# Designing a minibinder against a TubC docking domain protein

The target is a TubC N-terminal docking domain-containing protein from Halobacillus, possibly a single domain of it. The binding site spans several strands, their adjoining loops and a helix near the N-terminus.

Target sequence: MSAGEIIRLVENEGCSLEAMNGRLKITQGERLDPSLVEWVKKNKAEIVAVLNRDKEAQGIGFLVGLYGSIYMQSLGKRSHVYLEDMSEWWELRRETYTETASYSKILAKGTFPDVLQRASSYFNYIKGVSA

Starting minibinder, 76 residues: KVDAVLAVNPFPVKVYFKSEKAKEKFLKLLKTSKKLIEKLKKLGVENYTIEEDEYIVTLKPSDIKADAEVIELTLN

Computed backbone of the complex, before any changes:
């Protein structure tokens, strides 16, 4: 069971997970089935890593689509940028929309830190050009 | 607090849910909530078919009206 799946199961029960200083807090955790609490405990490091990665993406303007798997941000009126876990690499891509078609362009592939840095540079470039 | 994220574009609108319960609530509100329906209409999302997956709902509008936008939702 992946960290993302565990986080979603916790959310499904009306609870939430928060990472702070490497610690993991389950809000209203007394409501969770004991077996789910054990899964959270066994996978603490991976869950903290996903939650921290979500925060890093949010720090440069992404919204979290699915925990640990996809992040999204709009560019103007005709494009979205996606940062997605493709299992063997992270993919940064731009999807652009016309009245009749959509198309995508891969901007970067690699590790999460590398593609996040590329995304940050790209957003700063776009903001500078649009200003 | 955040229940879902909408990726609005002219072809499919994808709604990514934080949980299955958030998805079920959204689908119920599409049938019963004038507030949600009007919010979607203001985004250009109307006259659509619905495709459902485990944590994703796809709304396929019959025409292209919407500007591209990514939005957080809190369902009441």
């Amino acid at each position: 069971m992946s960290a993302g799946e565990i986080i979603r199961l916790v959310e499904n029960e009306g609870c939430s997970l928060e990472a702070m200083n490497g610690r993991l807090k389950i809000t209203q955790g007394e409501r969770l089935d004991p077996s789910l609490v054990e899964w959270v405990k066994k996978n603490k490091a991976e869950i903290v890593a996903v939650l921290n990665r979500d925060k890093e993406a949010q720090g440069i303007g992404f919204l979290v689509g699915l925990y640990g798997s996809i992040y999204m941000q709009s560019l103007g009126k005709r494009s979205h940028v996606y940062l997605e876990d493709m299992s063997e690499w992270w993919e940064l891509r731009r999807e652009t929309y016309t009245e009749t078609a959509s198309y995508s362009k891969i901007l970067a592939k690699g590790t999460f830190p590398d593609v996040l840095q590329r995304a940050s540079s790209y957003f700063n470039y776009i903001k500078g050009v649009s200003a | 607090k955040v229940d879902a994220v909408l990726a609005v574009n002219p072809f499919p609108v994808k709604v990514y849910f934080k949980s299955e319960k958030a998805k079920e609530k959204f689908l119920k509100l599409l049938k019963t909530s004038k507030k949600l329906i009007e919010k979607l209409k203001k985004l250009g999302v109307e006259n659509y078919t619905i495709e459902e997956d485990e944590y994703i709902v796809t709304l396929k509008p019959s025409d292209i009206k919407a500007d591209a936008e990514v939005i957080e939702l809190t369902l009441n």

At the start, binder V5, Y16 and V70 cover a hydrophobic patch formed by target L63, L66, I70 and M72. Binder residues 9–11 lie along target Y97 and the following loop, while binder residues 19–21 meet the target helix around N12.

All structures and outcomes here come from a structural model, so they are plausible predictions that no measurement has verified. Each mutant is compared with the parent sequence, the best design up to that point. Mutations are always in the binder.

## 1. Mutant L29K

Problem: L29, in the binder's first helix, makes no lasting contact with the target. What does a lysine do here?

Solution: The mutant scores about level with the parent sequence, which is retained. K29 also stays off the target, probably explaining the indifference.

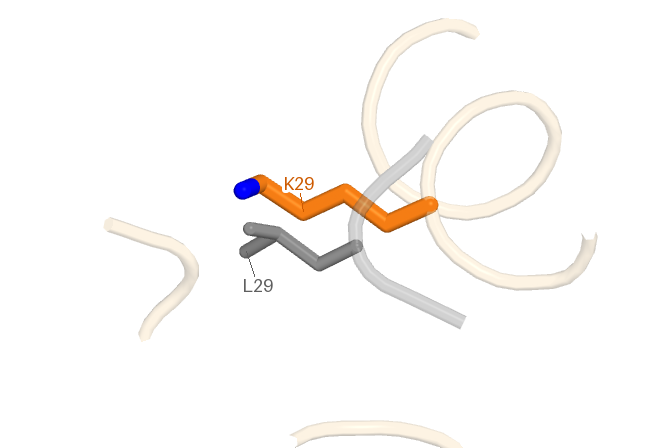
L29K, with the old side chain gray and the new one orange; target residues, blue in close-ups, are too distant to appear here. Only one of the repeated predictions is pictured each time, with dashes for its possible hydrogen bonds; the discussion ignores those that don't recur across predictions.

## 2. Mutant N9F, A68M, V70A

Problem: Binder N9 rests on target Y97. Loop residue A68 shares a backbone hydrogen bond with target K77 and touches R78, S79 and Y97. Strand residue V70 sits against target L63, M72, Q73, S74 and H80. What follows from enlarging the first two and shrinking the third?

Solution: Predicted binding is far worse, and the mutant is dropped. It has no reliable placement on the target. Crowding near Y97 or lost hydrophobic packing could be responsible, but no single mutation can be blamed.

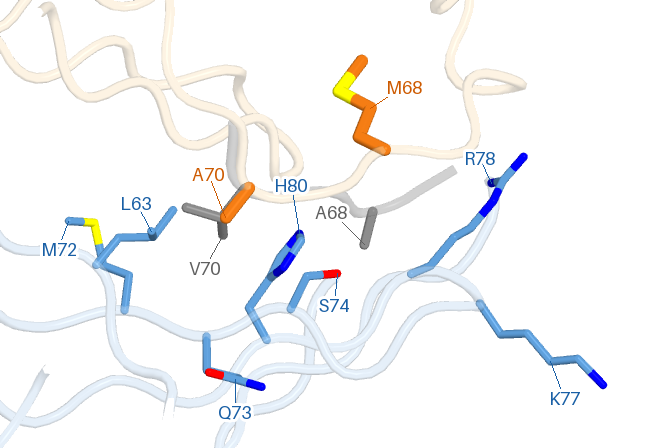
A68M and V70A with target L63, M72, K77, R78 and H80.

## 3. Mutant N9V, V70T, E72V

Problem: On the binder's strands, N9 touches target Y97, V70 covers target L63 and M72, and E72 leans on L63. How does redistributing polar and nonpolar groups among them fare?

Solution: The mutant scores far below the parent sequence and is discarded, with no convincing bound arrangement. Threonine may put a hydroxyl in greasy surroundings, though the other mutations could matter as much.

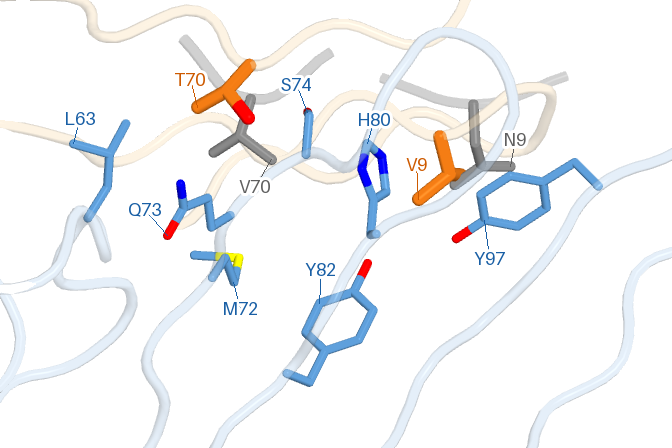
V70T and N9V laid onto the parent's pose, with target L63, M72, H80 and Y97.

## 4. Mutant K18E

Problem: Binder loop residue K18 hydrogen-bonds to the backbone of target V64 and lies against Y67. What happens when its charge is reversed?

Solution: A much weaker binder is expected, so K18 stays. The model cannot settle on a complex. Glutamate cannot donate a hydrogen bond to a backbone carbonyl, and nearby target E11 may repel it.

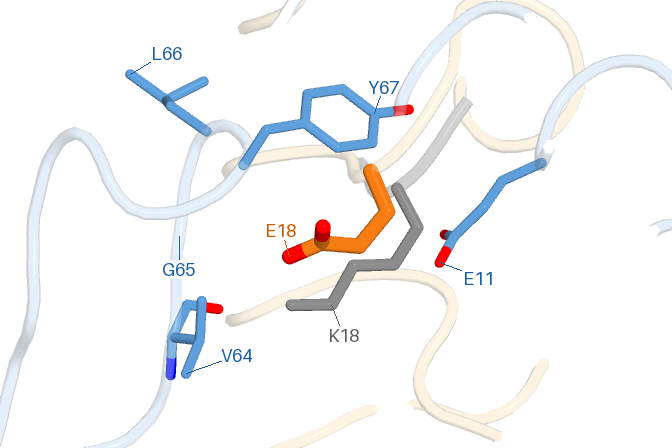
K18E with target E11, V64, G65, L66 and Y67.

## 5. Mutant Y55F

Problem: Y55, in a binder loop, lies against target R8. What is the effect of removing its hydroxyl?

Solution: This mutant is predicted to bind far worse and is set aside. Its position on the target becomes uncertain. The hydroxyl may suit the polar surroundings of arginine, but the parent shows no hydrogen bond that would explain so large an effect.

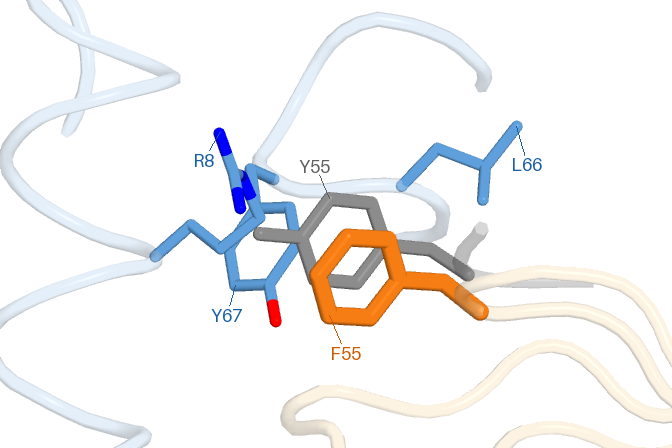
Y55F with target R8, L66 and Y67.

## 6. Mutant F17L, D63N, E69K

Problem: On the binder's strands, F17 grazes target L66 and E69 brushes target S74 and H80. Loop residue D63 has no persistent contact. What do a smaller hydrophobe and a more positive net charge bring?

Solution: The mutant scores above the parent sequence and replaces it. L17 and K69 remain marginal contacts and N63 stays off the target, so the contacts do not explain the gain. Charge or internal packing may contribute, but the mutations' effects cannot be separated.

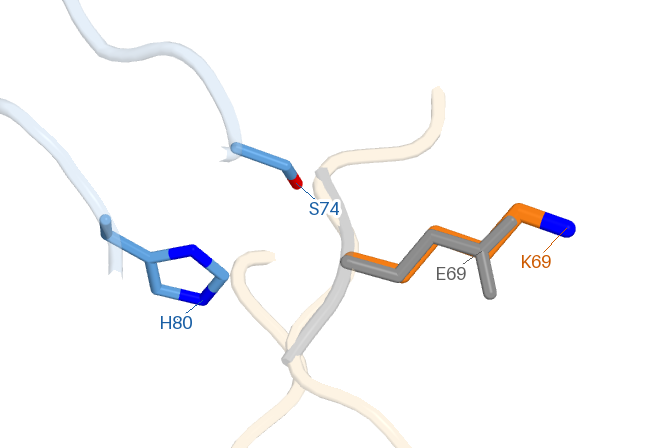
E69K with target S74 and H80.

## 7. Mutant L29K

Problem: Binder L29 still has no stable partner on the target. How does lysine fare in this helix alongside L17, N63 and K69?

Solution: This time binding is predicted to be worse, and leucine is kept. K29 does not engage the target either. Since the same mutation is neutral in the starting design, its cost seems to depend on the background, perhaps on the extra positive charge.

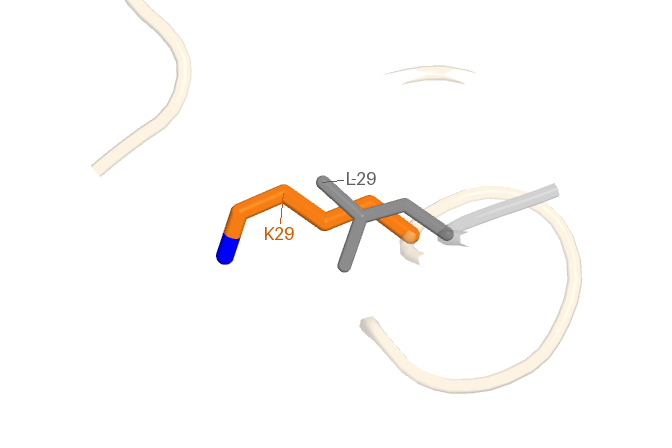
L29K, with no target residue near enough to draw.

## 8. Mutant A68G

Problem: Binder A68 pairs its backbone with target K77 and nestles against R78, S79 and Y97. What happens without its methyl group?

Solution: The mutant falls far below the parent sequence in score and is rejected. No dependable binding mode emerges. Glycine removes side-chain packing and probably loosens the loop.

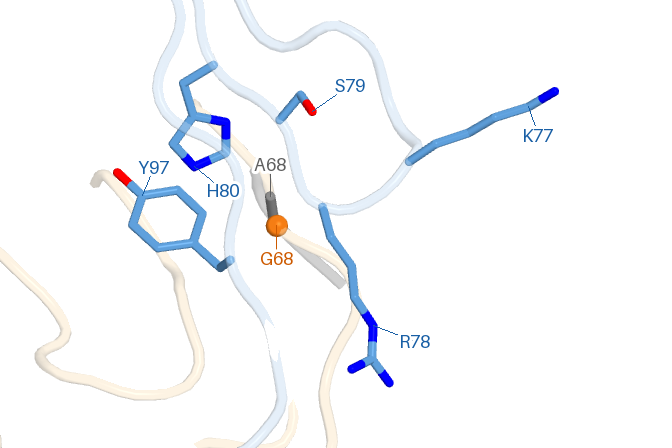
A68G with target K77, R78, S79, H80 and Y97.

## 9. Mutant I71R

Problem: I71 lies between V70 and E72 on the binder's fifth strand and only skims target L63. How does arginine fare there?

Solution: It is expected to make a far weaker binder, so I71 remains. The complex is no longer well defined. Side chains alternate sides along a strand, so I71 may face the binder's core, where a charge would disturb the fold.

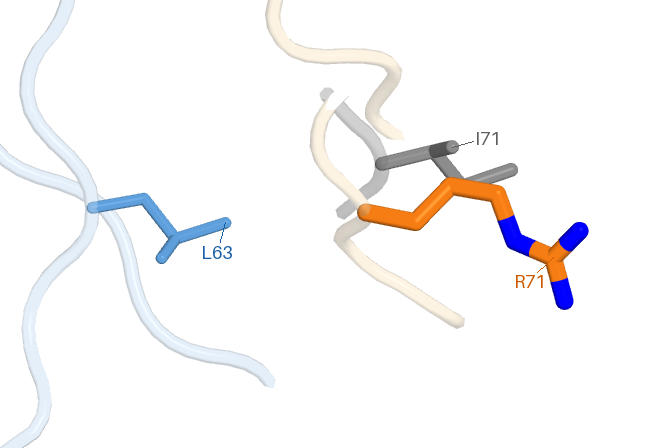
I71R with target L63.

## 10. Mutant P61S

Problem: P61 sits in a binder loop with no regular target contact. What comes of exchanging its rigid ring for serine?

Solution: The mutant is predicted to bind better and becomes the parent sequence. S61 is also clear of the target. Binder E54 now approaches target E5, but neighbouring like charges hardly explain a gain. A more relaxed loop is one possibility.

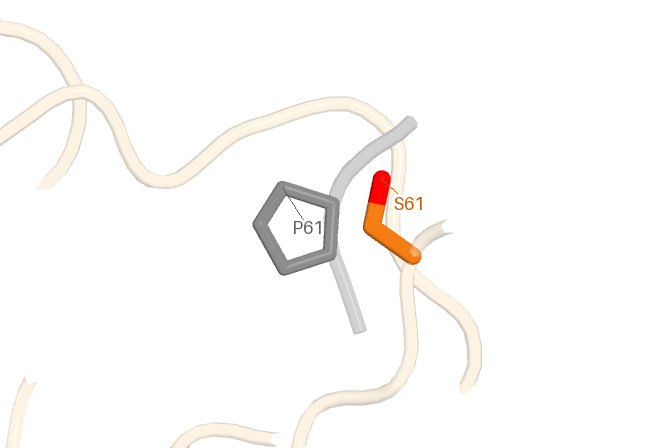
P61S, with no target residue within drawing range.

## 11. Mutant N9H

Problem: N9, on the binder's first strand, touches target Y97. How does a histidine ring compare with its amide?

Solution: Histidine scores below asparagine and is not adopted. H9 reaches target H80 as well as Y97, but binder F11 loses its current contact with target S102. Binder E54 also moves away from target E5. The ring may shift the neighbouring loop at a cost greater than the added packing repays.

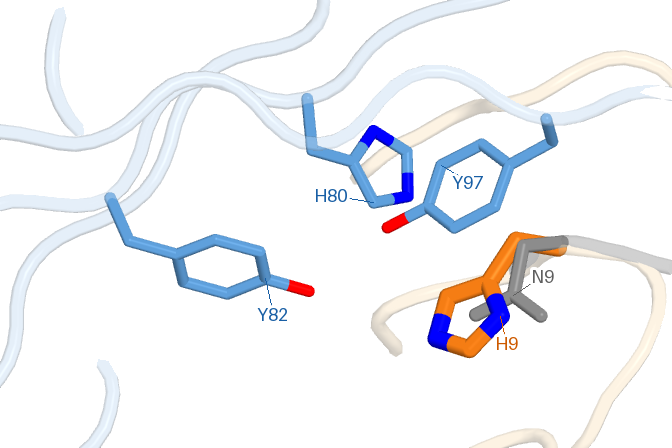
N9H with target H80, Y82 and Y97.

## 12. Mutant K18R

Problem: Binder K18 donates a hydrogen bond to the backbone of target V64 and touches Y67. What changes with arginine?

Solution: Predicted binding is about the same, and the parent sequence stands. R18 hydrogen-bonds to the backbones of target V64 and G65 and lies against V64 and Y67, while binder V5 loses touch with target L63. Together with K18E, this suggests that the position needs a positively charged donor.

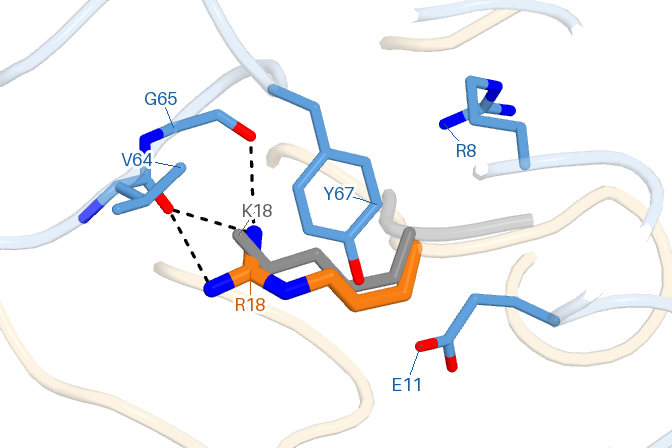
K18R with target R8, E11, V64, G65 and Y67.

## 13. Mutant F11V

Problem: In the parent sequence, binder loop residue F11 spreads over target T100, A101 and S102. What does a compact, branched side chain do instead?

Solution: A weaker binder is expected, so F11 is retained. V11 reaches only T100, although binder P10 picks up target E99. Valine is probably too short to cover the surface that the ring spans.

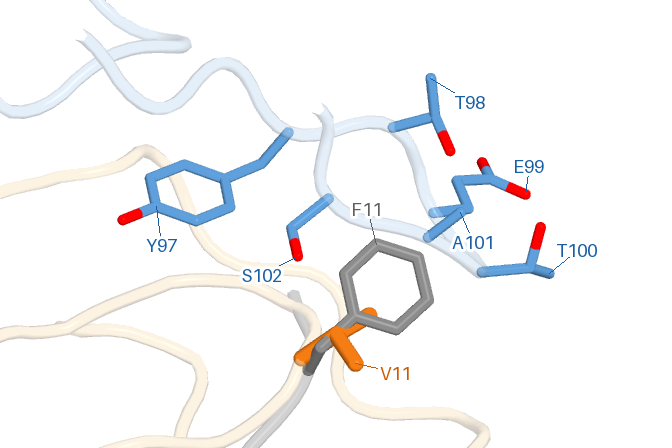
F11V with target Y97 through S102.

## 14. Mutant A68V

Problem: Binder A68 has its backbone hydrogen bond to target K77 and sits against R78, S79 and Y97. What is the result of enlarging it to valine?

Solution: The two designs score about equally, and alanine stays. V68 adds target H80 but gives up the hydrogen bond. Binder Y16 and I64 gain contact with target I70 and E99, respectively, while binder D67 and V70 part from target K77 and L63. Gains and losses appear to cancel.

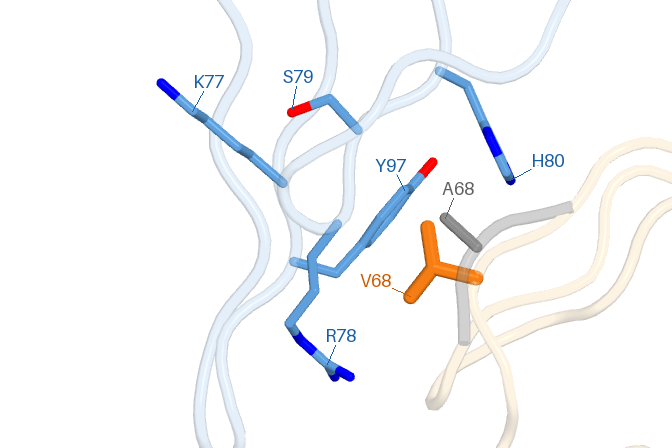
A68V with target K77, R78, S79, H80 and Y97.

## 15. Mutant A4G, N9H, K18R

Problem: A4, on the binder's first strand, has no consistent target contact. Binder N9 touches target Y97, and K18 engages target V64 and Y67. How do these mutations fare together?

Solution: The combination is predicted to bind worse and is dropped. G4 stays off the target, H9 adds H80, and R18 keeps lysine's contacts while also packing against V64. Binder E20 loses its backbone hydrogen bond to target N12, and binder E54 withdraws from target E5. N9H is unfavorable alone and may account for the decline, though A4G could contribute.

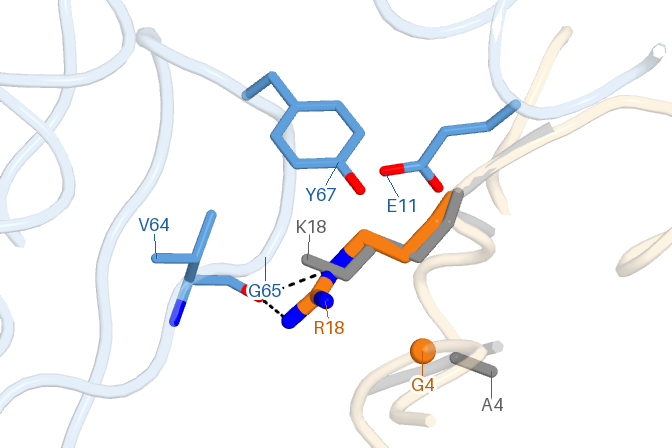
K18R and A4G with target E11, V64, G65 and Y67.

## 16. Mutant S19Y

Problem: S19, in the loop before the binder's first helix, lies against target E11 and N12. What does a large aromatic side chain do here?

Solution: Tyrosine scores far below serine, which is kept. The mutant cannot be placed with any certainty. The ring probably lacks room against the target helix and may disrupt the neighbouring hydrogen bonds to N12.

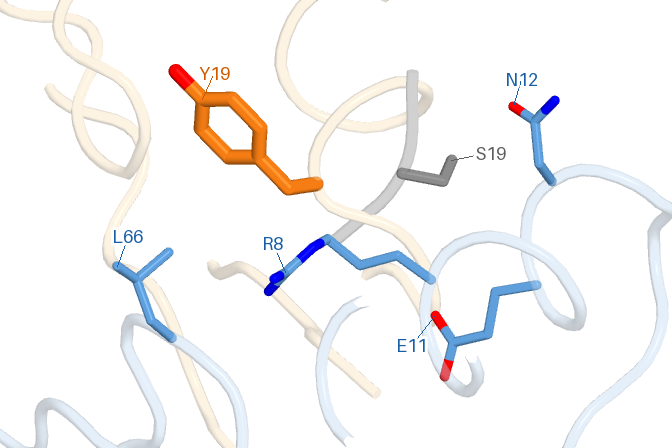
S19Y laid onto the parent's pose, with target R8, E11, N12 and L66.

## 17. Mutant P12G

Problem: P12, on the binder's second strand just after F11, makes no sustained target contact. What follows from replacing it with glycine?

Solution: The mutant is expected to be a stronger binder and becomes the parent sequence. G12 makes no lasting contact itself, but binder F11 gains target E99, while binder A68 loses target S79. A freer backbone may let the aromatic ring settle more fully onto the target loop.

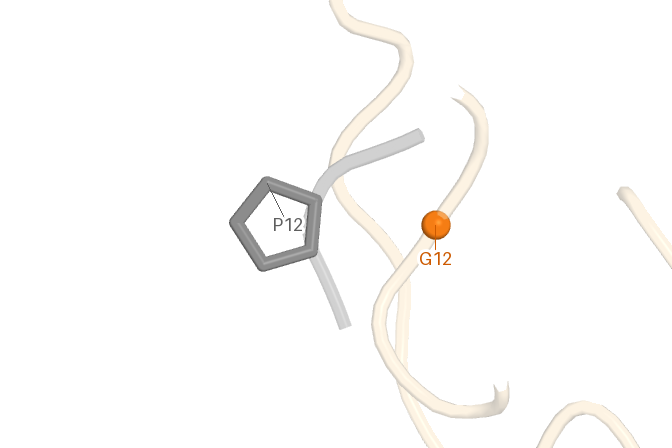
P12G, with no target residue close enough to show.

## 18. Mutant P10N, A68I, E72F

Problem: Binder P10 rests on target Y97. Binder A68 hydrogen-bonds to target K77 and touches R78 and Y97, and binder E72 lies on target L63. What do a polar loop residue and two bulky hydrophobes bring?

Solution: Binding is predicted to be far worse, leaving the parent sequence in place. No trustworthy complex results. Changing both P10 and A68 may spoil the packing around Y97, but none of these mutations is tested alone.

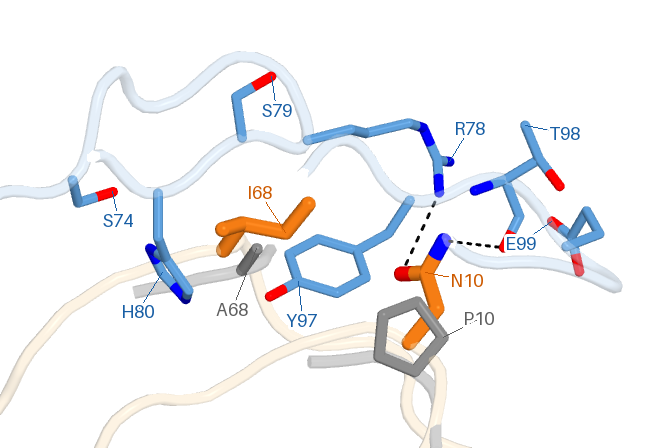
A68I and P10N with target R78, S79, H80, Y97 and E99.

## The best design and what the target wants

The best design is mutant 17, which carries F17L, D63N, E69K, P61S and P12G and scores far above the start.

Final sequence: KVDAVLAVNPFGVKVYLKSEKAKEKFLKLLKTSKKLIEKLKKLGVENYTIEEDEYIVTLKSSNIKADAKVIELTLN

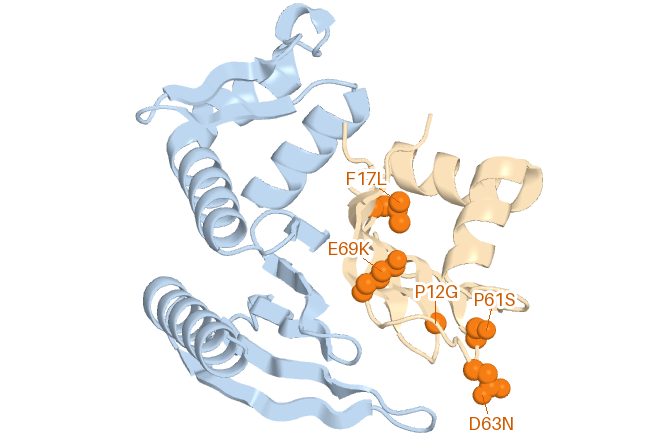
The final complex, with the target pale blue, the binder pale orange and side chains that differ from the start as orange spheres.

The final interface is modelled with confidence and includes a salt bridge from binder K1 to target E11. Every retained mutation lies at its fringe or away from it, so the gains are probably indirect.

The predictions favor hydrophobic cover from binder V5, Y16 and V70 over the target patch around L63, L66 and M72. They also favor a broad ring at binder position 11 against target E99 through S102, with binder N9 and P10 on target Y97. Binder position 68 suits alanine or valine.

On the polar side, the predictions favor lysine or arginine at binder position 18 for the backbone of target V64, and tyrosine at 55 beside target R8. Position 19 suits a small residue, next to the hydrogen bonds from binder E20 and K21 to target N12. Away from direct contact, glycine at 12 and serine at 61 are preferred to proline.

The binder changes predicted to cost most are glutamate at 18, tyrosine at 19, phenylalanine at 55, glycine at 68, arginine at 71, and simultaneous changes to the residues facing target Y97 and L63. Histidine at 9, valine at 11 and, in the more positive background, lysine at 29 carry smaller predicted costs but are also best avoided.